Biochemist: What surface does this antibody Fv cover on its target, succinate dehydrogenase assembly factor 2 from Leeia? Here are the sequences.

Target: MSDFDRIRWRSRRGLLELDIILERFLINEWHGLSLEEQAIYVEILEETDNDLLDMLNGRTDTQVAHWVPMIERLRKA

Starting design: VH: EVQLVESGGGLVQPGGSLRLSCVASGFTFSNHDMNWVRQAPGKGLEWLSYIRFSGHIKYYADSVKGRFTISRDNAKNSMYLQMNSLRAEDTAVYYCVRESSVYINGDGTLVLDSWGQGTLVTVSS VL: DIVMTQSPLSLPVTPGEPASISCRSSQSLDDSGEDELDWYLQKPGQSPQLLIYLASERFSGVPDRFSGSGSGTDFTLKISRVEAEDVGVYYCMQNYEPFTFGQGTRLEIK

Structure prediction before any mutation:
């Protein structure tokens, strides 16, 4: 199982709205990410499902400064 | 009531092909990831293949990769398994399995919560 | 692939007595503090049914005599008092990557 396949597996969270957002991002944006950007995405997956969905819907902002560009990119996906 | 009904099993010679179908009812099929799991007679469970709710992402066990193809038609509430180059070791009951979300404190996990009754595939000369 | 190893493979039990089934994985199943380990029961002549998910969480409708524990690579399913309806084959399954099952533990009344 490749590292990308594992990242795709971990992106299935079981909260349908979140799963739709993450699938769309992985299909459309992933291959354009640098290795550094990919690592940031993996860090963001450590968030709880509700906290992540709140950030992606704009209800909260991340307190982690280096995540900000990636959160904006996920919001647009 | 959630129902998963498999069909398409039967007797086939080695090297042959079969197409299994699973028709779902009692839930919104297009919201659920789906799986095929098989069980050889007197043996344990073996996961074979997974398909995302969208149909865009698929995984296969190494034992069937290149020979089996999973697909779904959300408009027909159906999932399929195309099985080619069948071998004697593919003899098994094949289960259609639904994944569903379960939540604890706002975090979800996906579980295999609904299983069909299975369809028997026998590969014998 | 992650290999799941169960012991024992056959478990005869006197009704009313406790039972314990071990499951070990070839690598850690911990994903952000959650162990991706589920337990299933297949009763004679039936399809499998979910018992425990995330190592220790009972699925809806599962009696509280069933409990799961463990973390990382070592997991245990316990039945505090075995009843006749508990007969069947118990499987652990990892969900850390695309699924693999243990070999099964056949629980039977002696």
């Amino acid at each position: 199982m490749s590292d990308f396949d594992r990242i795709r597996w971990r992106s299935r969270r079981g909260l349908l709205e979140l799963d739709i957002i993450l699938e769309r991002f992985l299909i459309n944006e992933w291959h354009g990410l640098s290795l550094e950007e990919q690592a940031i995405y993996v860090e963001i997956l450590e968030e709880t499902d509700n906290d992540l969905l709140d950030m992606l819907n704009g209800r909260t902002d991340t307190q982690v400064a280096h995540w900000v560009p990636m959160i904006e990119r996920l919001r647009k996906a | 009531e959630v129902q998963l009904v498999e069909s398409g099993g039967g007797l086939v010679q080695p090297g042959g092909s079969l197409r299994l179908s699973c028709v779902a009812s009692g839930f919104t099929f297009s919201n659920h990831d789906m799986n095929w799991v098989r069980q050889a007679p007197g043996k344990g469970l073996e996961w074979l293949s997974y398909i995302r709710f969208s149909g865009h992402i698929k995984y296969y066990a190494d034992s069937v990769k290149g020979r089996f193809t999973i697909s779904r038609d959300n408009a027909k509430n159906s999932m399929y398994l195309q099985m080619n180059s069948l071998r004697a070791e593919d003899t098994a009951v094949y289960y259609c399995v639904r994944e569903s979300s379960v939540y604890i404190n706002g975090d979800g996990t996906l579980v295999l919560d609904s299983w069909g009754q299975g369809t028997l595939v026998t590969v014998s000369s | 692939d992650i290999v799941m190893t169960q012991s024992p493979l056959s478990l005869p039990v006197t009704p009313g007595e406790p039972a314990s089934i071990s499951c070990r994985s070839s690598q850690s199943l911990d994903d952000s503090g959650e162990d991706e380990l589920d337990w299933y029961l297949q009763k004679p002549g039936q399809s499998p049914q979910l018992l425990i998910y995330l190592a220790s969480e009972r699925f809806s409708g599962v009696p509280d005599r069933f409990s799961g524990s463990g973390s990382g690579t070592d997991f245990t399913l316990k039945i505090s008092r075995v009843e006749a309806e508990d007969v069947g084959v118990y499987y652990c399954m990892q969900n850390y990557e695309p699924f693999t099952f243990g070999q099964g533990t056949r629980l039977e009344i002696k």

Structural biologist: It covers the arginine-rich first helix, the loop after it, part of the next helix and an acidic stretch farther along. All structures and binding effects here are computed, not measured. Binder residues carry VH or VL and are numbered sequentially along each chain, without an antibody numbering scheme; unlabelled residues are the target's.

Biochemist: Would tyrosine in place of VH Gly108, with arginine in place of VL Ser32, make the binder better?

Structural biologist: Yes, much better by prediction, and this becomes the running best. In CDR-H3, tyrosine keeps glycine's backbone hydrogen bond to Asp49 and adds contact with Gly14, Leu15 and Asp49. In CDR-L1, serine's hydrogen bond to Glu46 gives way to an arginine that bonds to the Glu47 backbone and forms a salt bridge with Asp49, despite nearby Arg13. Both added surface and complementary charge could contribute.

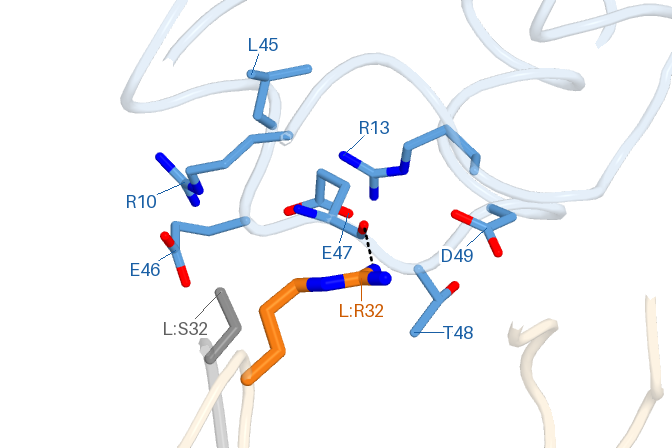
Arginine in place of VL Ser32 near Arg13, Glu46, Glu47 and Asp49, with the old side chain gray, the new one orange and target residues blue. Dashes in these pictures mark polar contacts in a single prediction; the text goes by what most predictions agree on, which may be fewer bonds.

Biochemist: What happens to binding with glutamine in place of VH Arg52 and arginine in place of VH Thr109?

Structural biologist: It is predicted to fall sharply. Arg52, in CDR-H2, forms a salt bridge with Glu23, which neutral glutamine only grazes. Either residue at VH 109 hardly reaches Arg13. I suspect the lost charge pair, though the changes aren't separated.

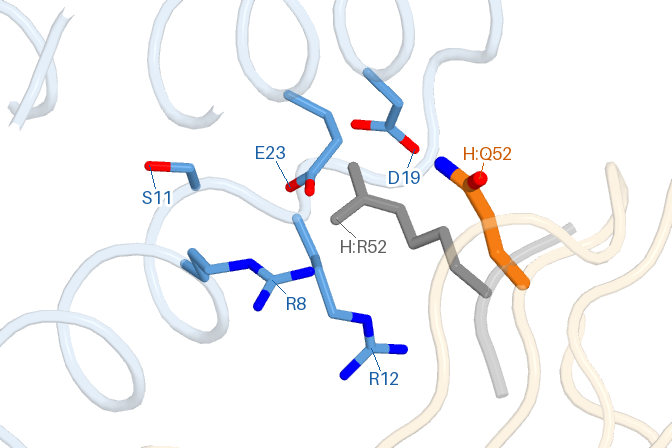
Glutamine in place of VH Arg52, with Arg12, Asp19 and Glu23.

Biochemist: Would serine in place of VH Tyr108 bind weaker than the running best, or stronger?

Structural biologist: Weaker, the prediction says. Serine adds hydrogen bonds to Asp49 and the backbones of Arg13 and Leu15, but gives up the ring's packing against Leu15 and Asp49. Apparently those bonds, which compete with water, don't repay the lost surface.

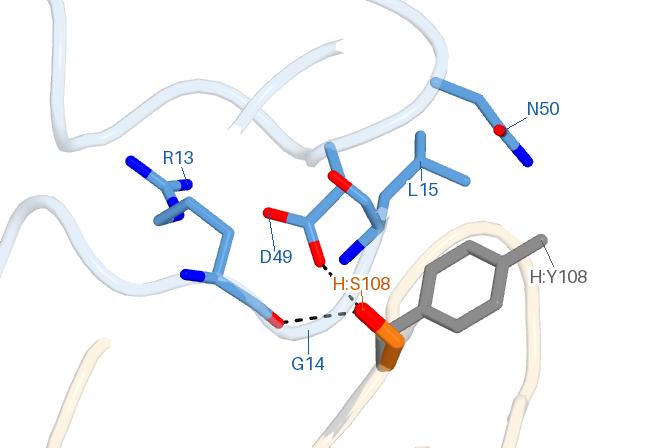
Serine in place of VH Tyr108, with Arg13, Gly14, Leu15 and Asp49.

Biochemist: Does leucine in place of VL Pro98 improve binding, or is it a liability?

Structural biologist: It improves predicted binding and is carried forward. Both residues lie against Met1 and Trp9, but their CDR-L3 neighbours gain contacts: VL Tyr96 with Arg10, and VL Glu97 with Arg6. VL Asn95 loses a hydrogen bond to Arg12. Leucine may keep the hydrophobic contact while letting the loop settle more favorably.

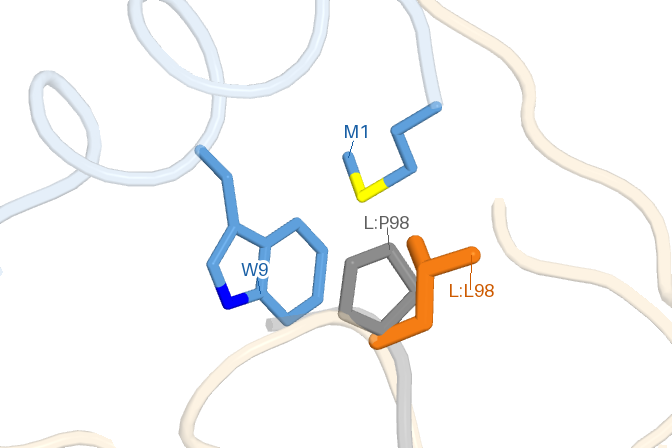
Leucine in place of VL Pro98, with Met1 and Trp9.

Biochemist: If we put methionine in place of VH Tyr50 and asparagine in place of VH Asp107, does the binder hold on any differently?

Structural biologist: Not in the prediction, so the running best stands. Methionine covers Trp9 and Arg12 as tyrosine does. Asparagine keeps the contacts with Thr48 and Asp49 while removing a negative charge close to Asp49. Meanwhile, VH Arg52 switches partners from Glu23 to Asp19.

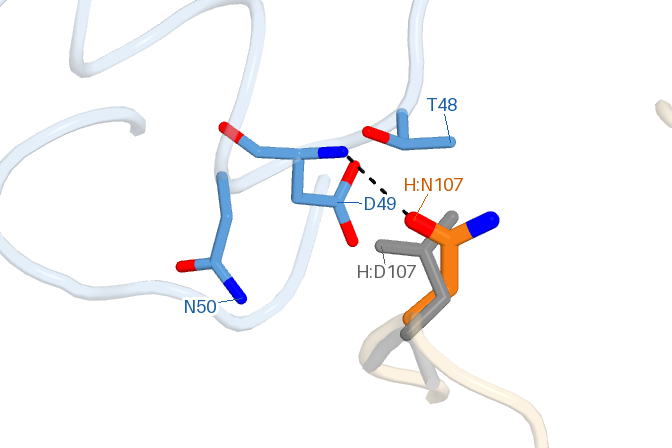
Asparagine in place of VH Asp107, with Thr48, Asp49 and Asn50.

Biochemist: Would glycine in place of VH Ser101, with phenylalanine in place of VH Tyr108, make it better?

Structural biologist: Probably not; the prediction is far worse. Glycine loses serine's hydrogen bond to the Gly14 backbone and makes no lasting contact. Phenylalanine lies against Arg13 and Gly14, leaving Leu15 and Asp49, and VL Arg32 loses its salt bridge to Asp49. Either change could be responsible.

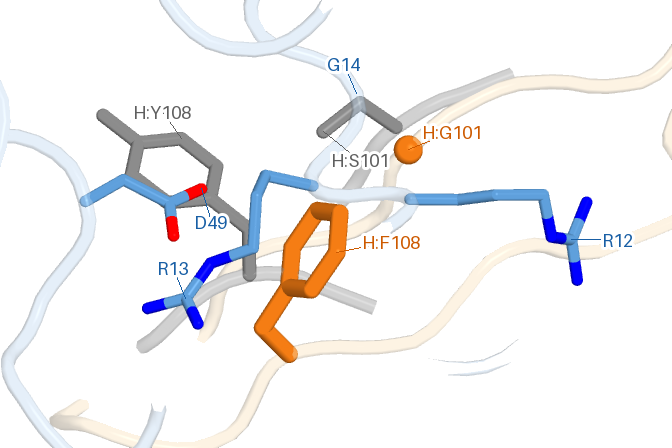
Phenylalanine in place of VH Tyr108 and glycine in place of VH Ser101 near Arg13, Gly14 and Asp49, with the old binder overlaid on the new pose.

Biochemist: What happens with asparagine in place of VH Asp107 alone?

Structural biologist: Predicted binding stays put, and we keep aspartate. Both touch Thr48 and hydrogen-bond to the Asp49 backbone, so the like-charge repulsion seems to cost little. This also suggests that the earlier methionine at VH 50 is roughly neutral.

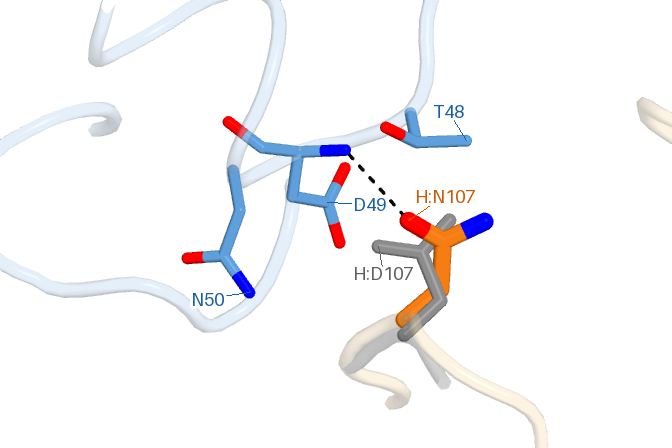
Asparagine in place of VH Asp107 on its own, with Thr48, Asp49 and Asn50.

Biochemist: Would tyrosine in place of VH Arg52, with methionine in place of VL Leu98, bind weaker or stronger?

Structural biologist: Much weaker, going by the model. Tyrosine touches Glu23 and bonds to the Asp19 backbone, but the salt bridge and Arg12 contact disappear. Methionine retains leucine's partners, Met1 and Trp9. Suspicion again falls on removing a positive charge from this acidic patch, without isolating it.

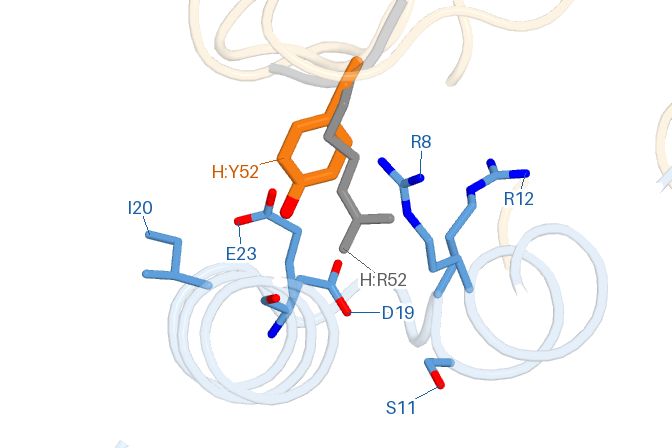
Tyrosine in place of VH Arg52, with Arg12, Asp19 and Glu23.

Biochemist: Do phenylalanine in place of VH Tyr50 and leucine in place of VH His56 improve binding, or are they a liability?

Structural biologist: They improve it in the prediction, giving a new running best. Phenylalanine still meets Trp9 and Arg12, while leucine keeps histidine's contact with Ile27 and drops Glu23. Salt bridges appear from VH Arg52 to Asp19 and from VL Asp31 to Arg10. Less polar side chains may suit Trp9 and Ile27, but I can't credit either change alone.

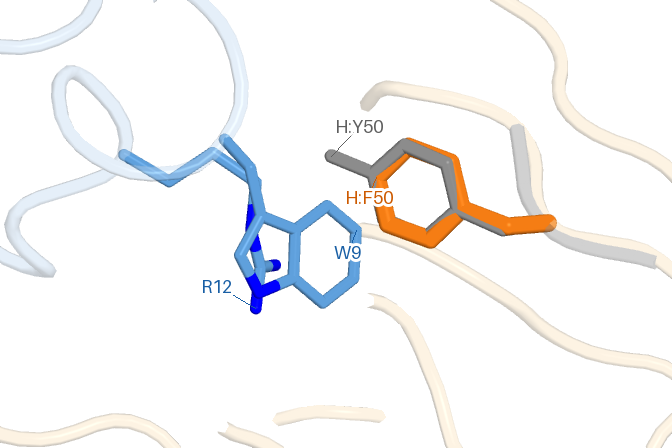
Phenylalanine in place of VH Tyr50, with Trp9 and Arg12.

Biochemist: With tryptophan in place of VH Tyr108 and serine in place of VL Glu97, does the hold change?

Structural biologist: Yes, it is predicted to loosen. Tryptophan preserves tyrosine's contacts. Serine forfeits the salt bridge to Arg6 and only brushes the target, and VL Tyr96 lets go of Arg10. That points toward the VL change, although the bigger ring isn't cleared.

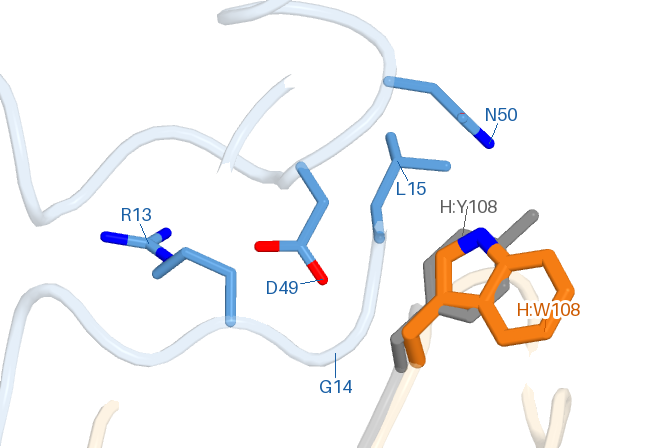
Tryptophan in place of VH Tyr108, with Gly14, Leu15 and Asp49.

Biochemist: Would isoleucine in place of VH Ser101 make the binder better?

Structural biologist: No, the computed result is far worse. Isoleucine still touches Gly14 but cannot reproduce serine's hydrogen bond to its backbone. As with glycine earlier, the hydroxyl is gone, so a small polar group seems important here.

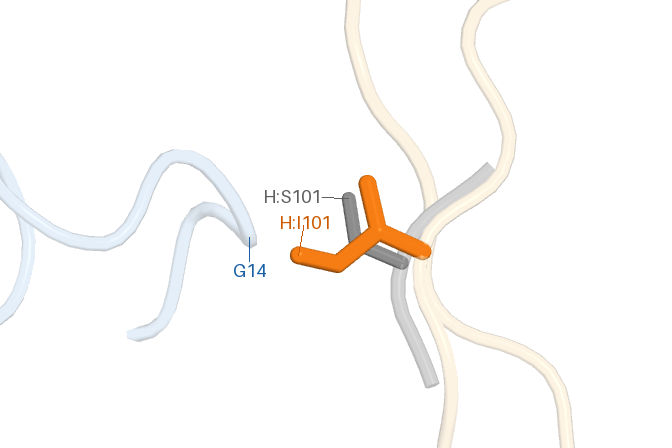
Isoleucine in place of VH Ser101, with Gly14.

Biochemist: What happens with isoleucine in place of VL Asn95?

Structural biologist: Predicted binding holds level, and asparagine stays. The hydrogen bond to Trp9 comes from the binder's backbone and survives, which probably explains the tolerance. VL Tyr96 loses a hydrogen bond to Arg10 without evident cost.

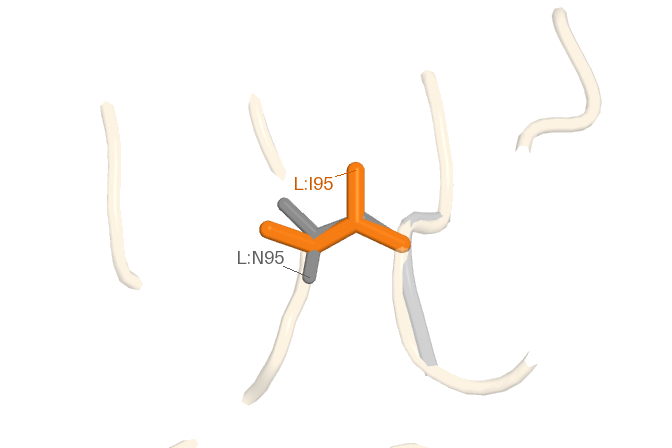
Isoleucine in place of VL Asn95, with no target residue close enough to be drawn.

Biochemist: Would lysine in place of VH Tyr103 bind weaker or stronger?

Structural biologist: Probably neither; the predictions are roughly equal, so tyrosine remains. It only skims Asn50, and lysine makes no persistent contact. The position seems peripheral in this design.

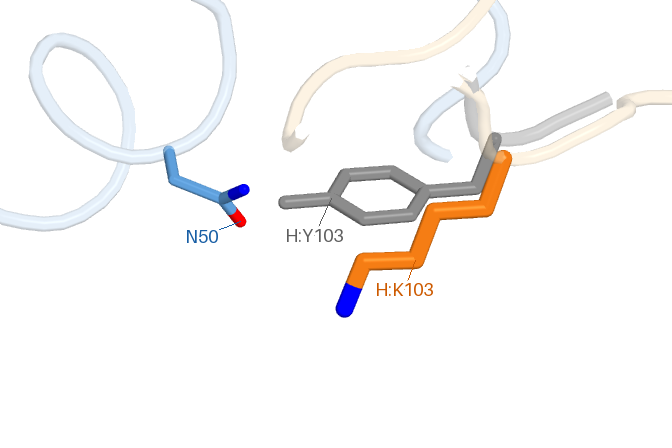
Lysine in place of VH Tyr103, with Asn50.

Biochemist: Do lysine in place of VH Asp107 and alanine in place of VH Leu110 help, or are they a liability?

Structural biologist: They are a large predicted liability. Lysine might seem suited to Asp49, yet it scarcely reaches it and loses both the hydrogen bond to its backbone and the Thr48 contact. Alanine gives up most of leucine's contact with Arg12 and Gly14. Either loss could matter; an opposite charge evidently doesn't guarantee a salt bridge.

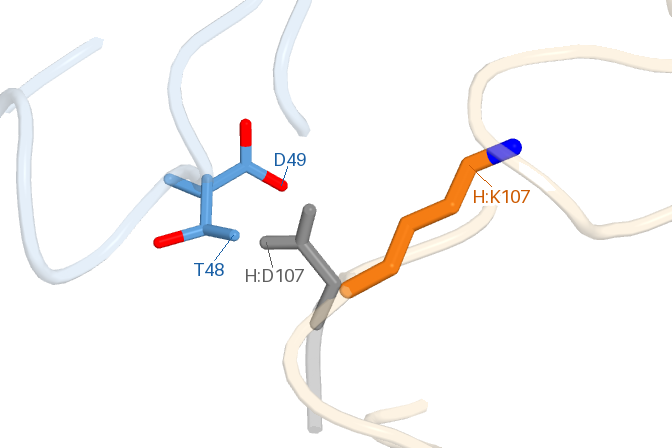
Lysine in place of VH Asp107, with Thr48 and Asp49.

Biochemist: With tryptophan in place of VH Ile57 and aspartate in place of VL Glu97, does it hold on differently?

Structural biologist: Not really, by prediction, so neither is kept. Tryptophan adds Arg12 to isoleucine's contacts with Arg8 and Glu23. Aspartate keeps the Arg6 salt bridge and adds one to Arg10. However, VL Asp31 loses its bridge to Arg10, and VH Arg52 its bridge to Asp19, so gains and losses may cancel.

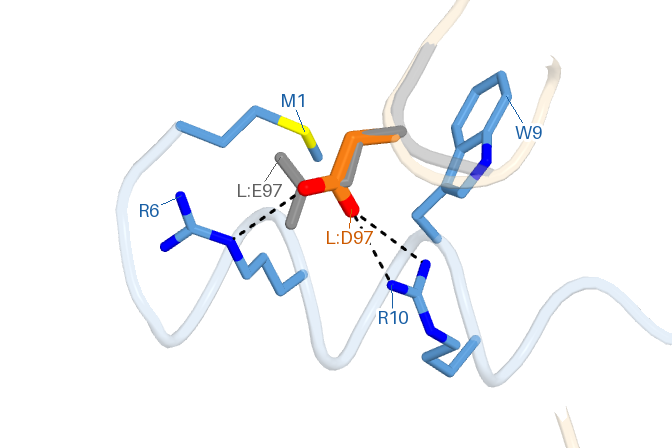
Aspartate in place of VL Glu97, with Met1, Arg6, Trp9 and Arg10.

Biochemist: Would arginine in place of VL Glu97, with asparagine in place of VL Leu98, make it better?

Structural biologist: Probably not; predicted binding is worse. Arginine still touches Arg6, but without the salt bridge. Asparagine leaves Met1 and hardly meets Trp9, and VL Tyr96 loses Arg10. Both the charge reversal and the loss of a hydrophobic side chain are plausible causes.

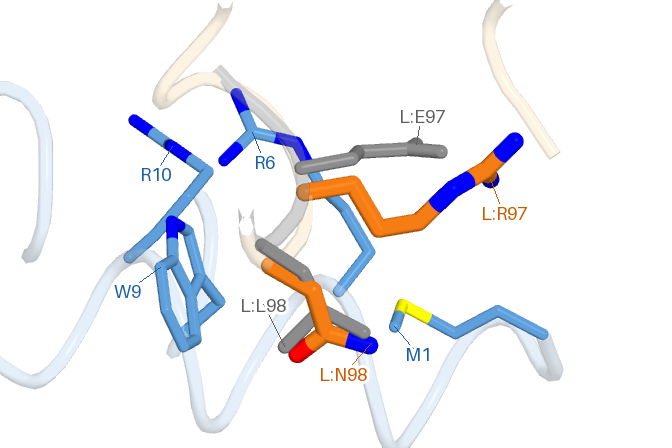
Arginine in place of VL Glu97 and asparagine in place of VL Leu98, with Met1, Arg6, Trp9 and Arg10.

Biochemist: Which design comes out best overall?

Structural biologist: The one carrying VH Phe50, VH Leu56, VH Tyr108, VL Arg32 and VL Leu98. It is predicted to bind far better than the start, with a confidently modelled interface.

Final design: VH: EVQLVESGGGLVQPGGSLRLSCVASGFTFSNHDMNWVRQAPGKGLEWLSFIRFSGLIKYYADSVKGRFTISRDNAKNSMYLQMNSLRAEDTAVYYCVRESSVYINGDYTLVLDSWGQGTLVTVSS VL: DIVMTQSPLSLPVTPGEPASISCRSSQSLDDRGEDELDWYLQKPGQSPQLLIYLASERFSGVPDRFSGSGSGTDFTLKISRVEAEDVGVYYCMQNYELFTFGQGTRLEIK

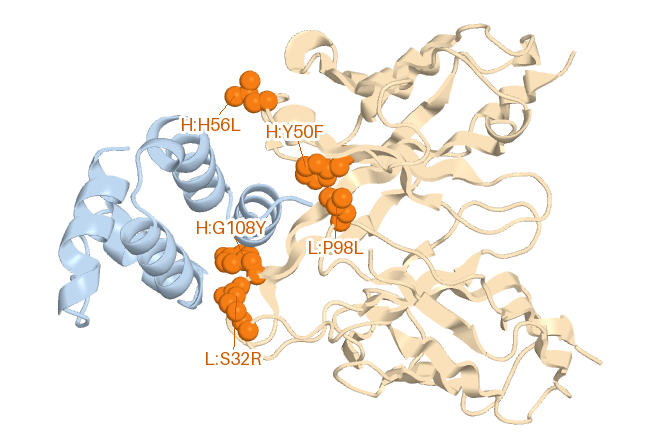
The whole final complex, with the target pale blue, the binder pale orange and side chains that differ from the start as orange spheres.

Biochemist: So what does this target want from a binder?

Structural biologist: The predictions favor close packing around the Gly14 loop, with tyrosine at VH 108 and serine's hydroxyl at VH 101. They favor hydrophobic side chains at VL 98 against Met1 and Trp9 and, judging from paired changes, at VH 50, 56 and 110. Charge preferences also rest on paired changes: arginine at VH 52 for Asp19 or Glu23, arginine at VL 32 beside Glu46 and Glu47, and an acid at VL 97 for Arg6. VH Asp33 and VH Glu99 pair with Arg12 in both the starting and final models, though neither is varied.

VH 107 accepts aspartate or asparagine, while VH 103 and VL 95 each tolerate a very different residue. The predictions argue against trading the ring at VH 108 for a small polar group, removing the hydroxyl at VH 101, or giving up the charges at VH 52 and VL 97.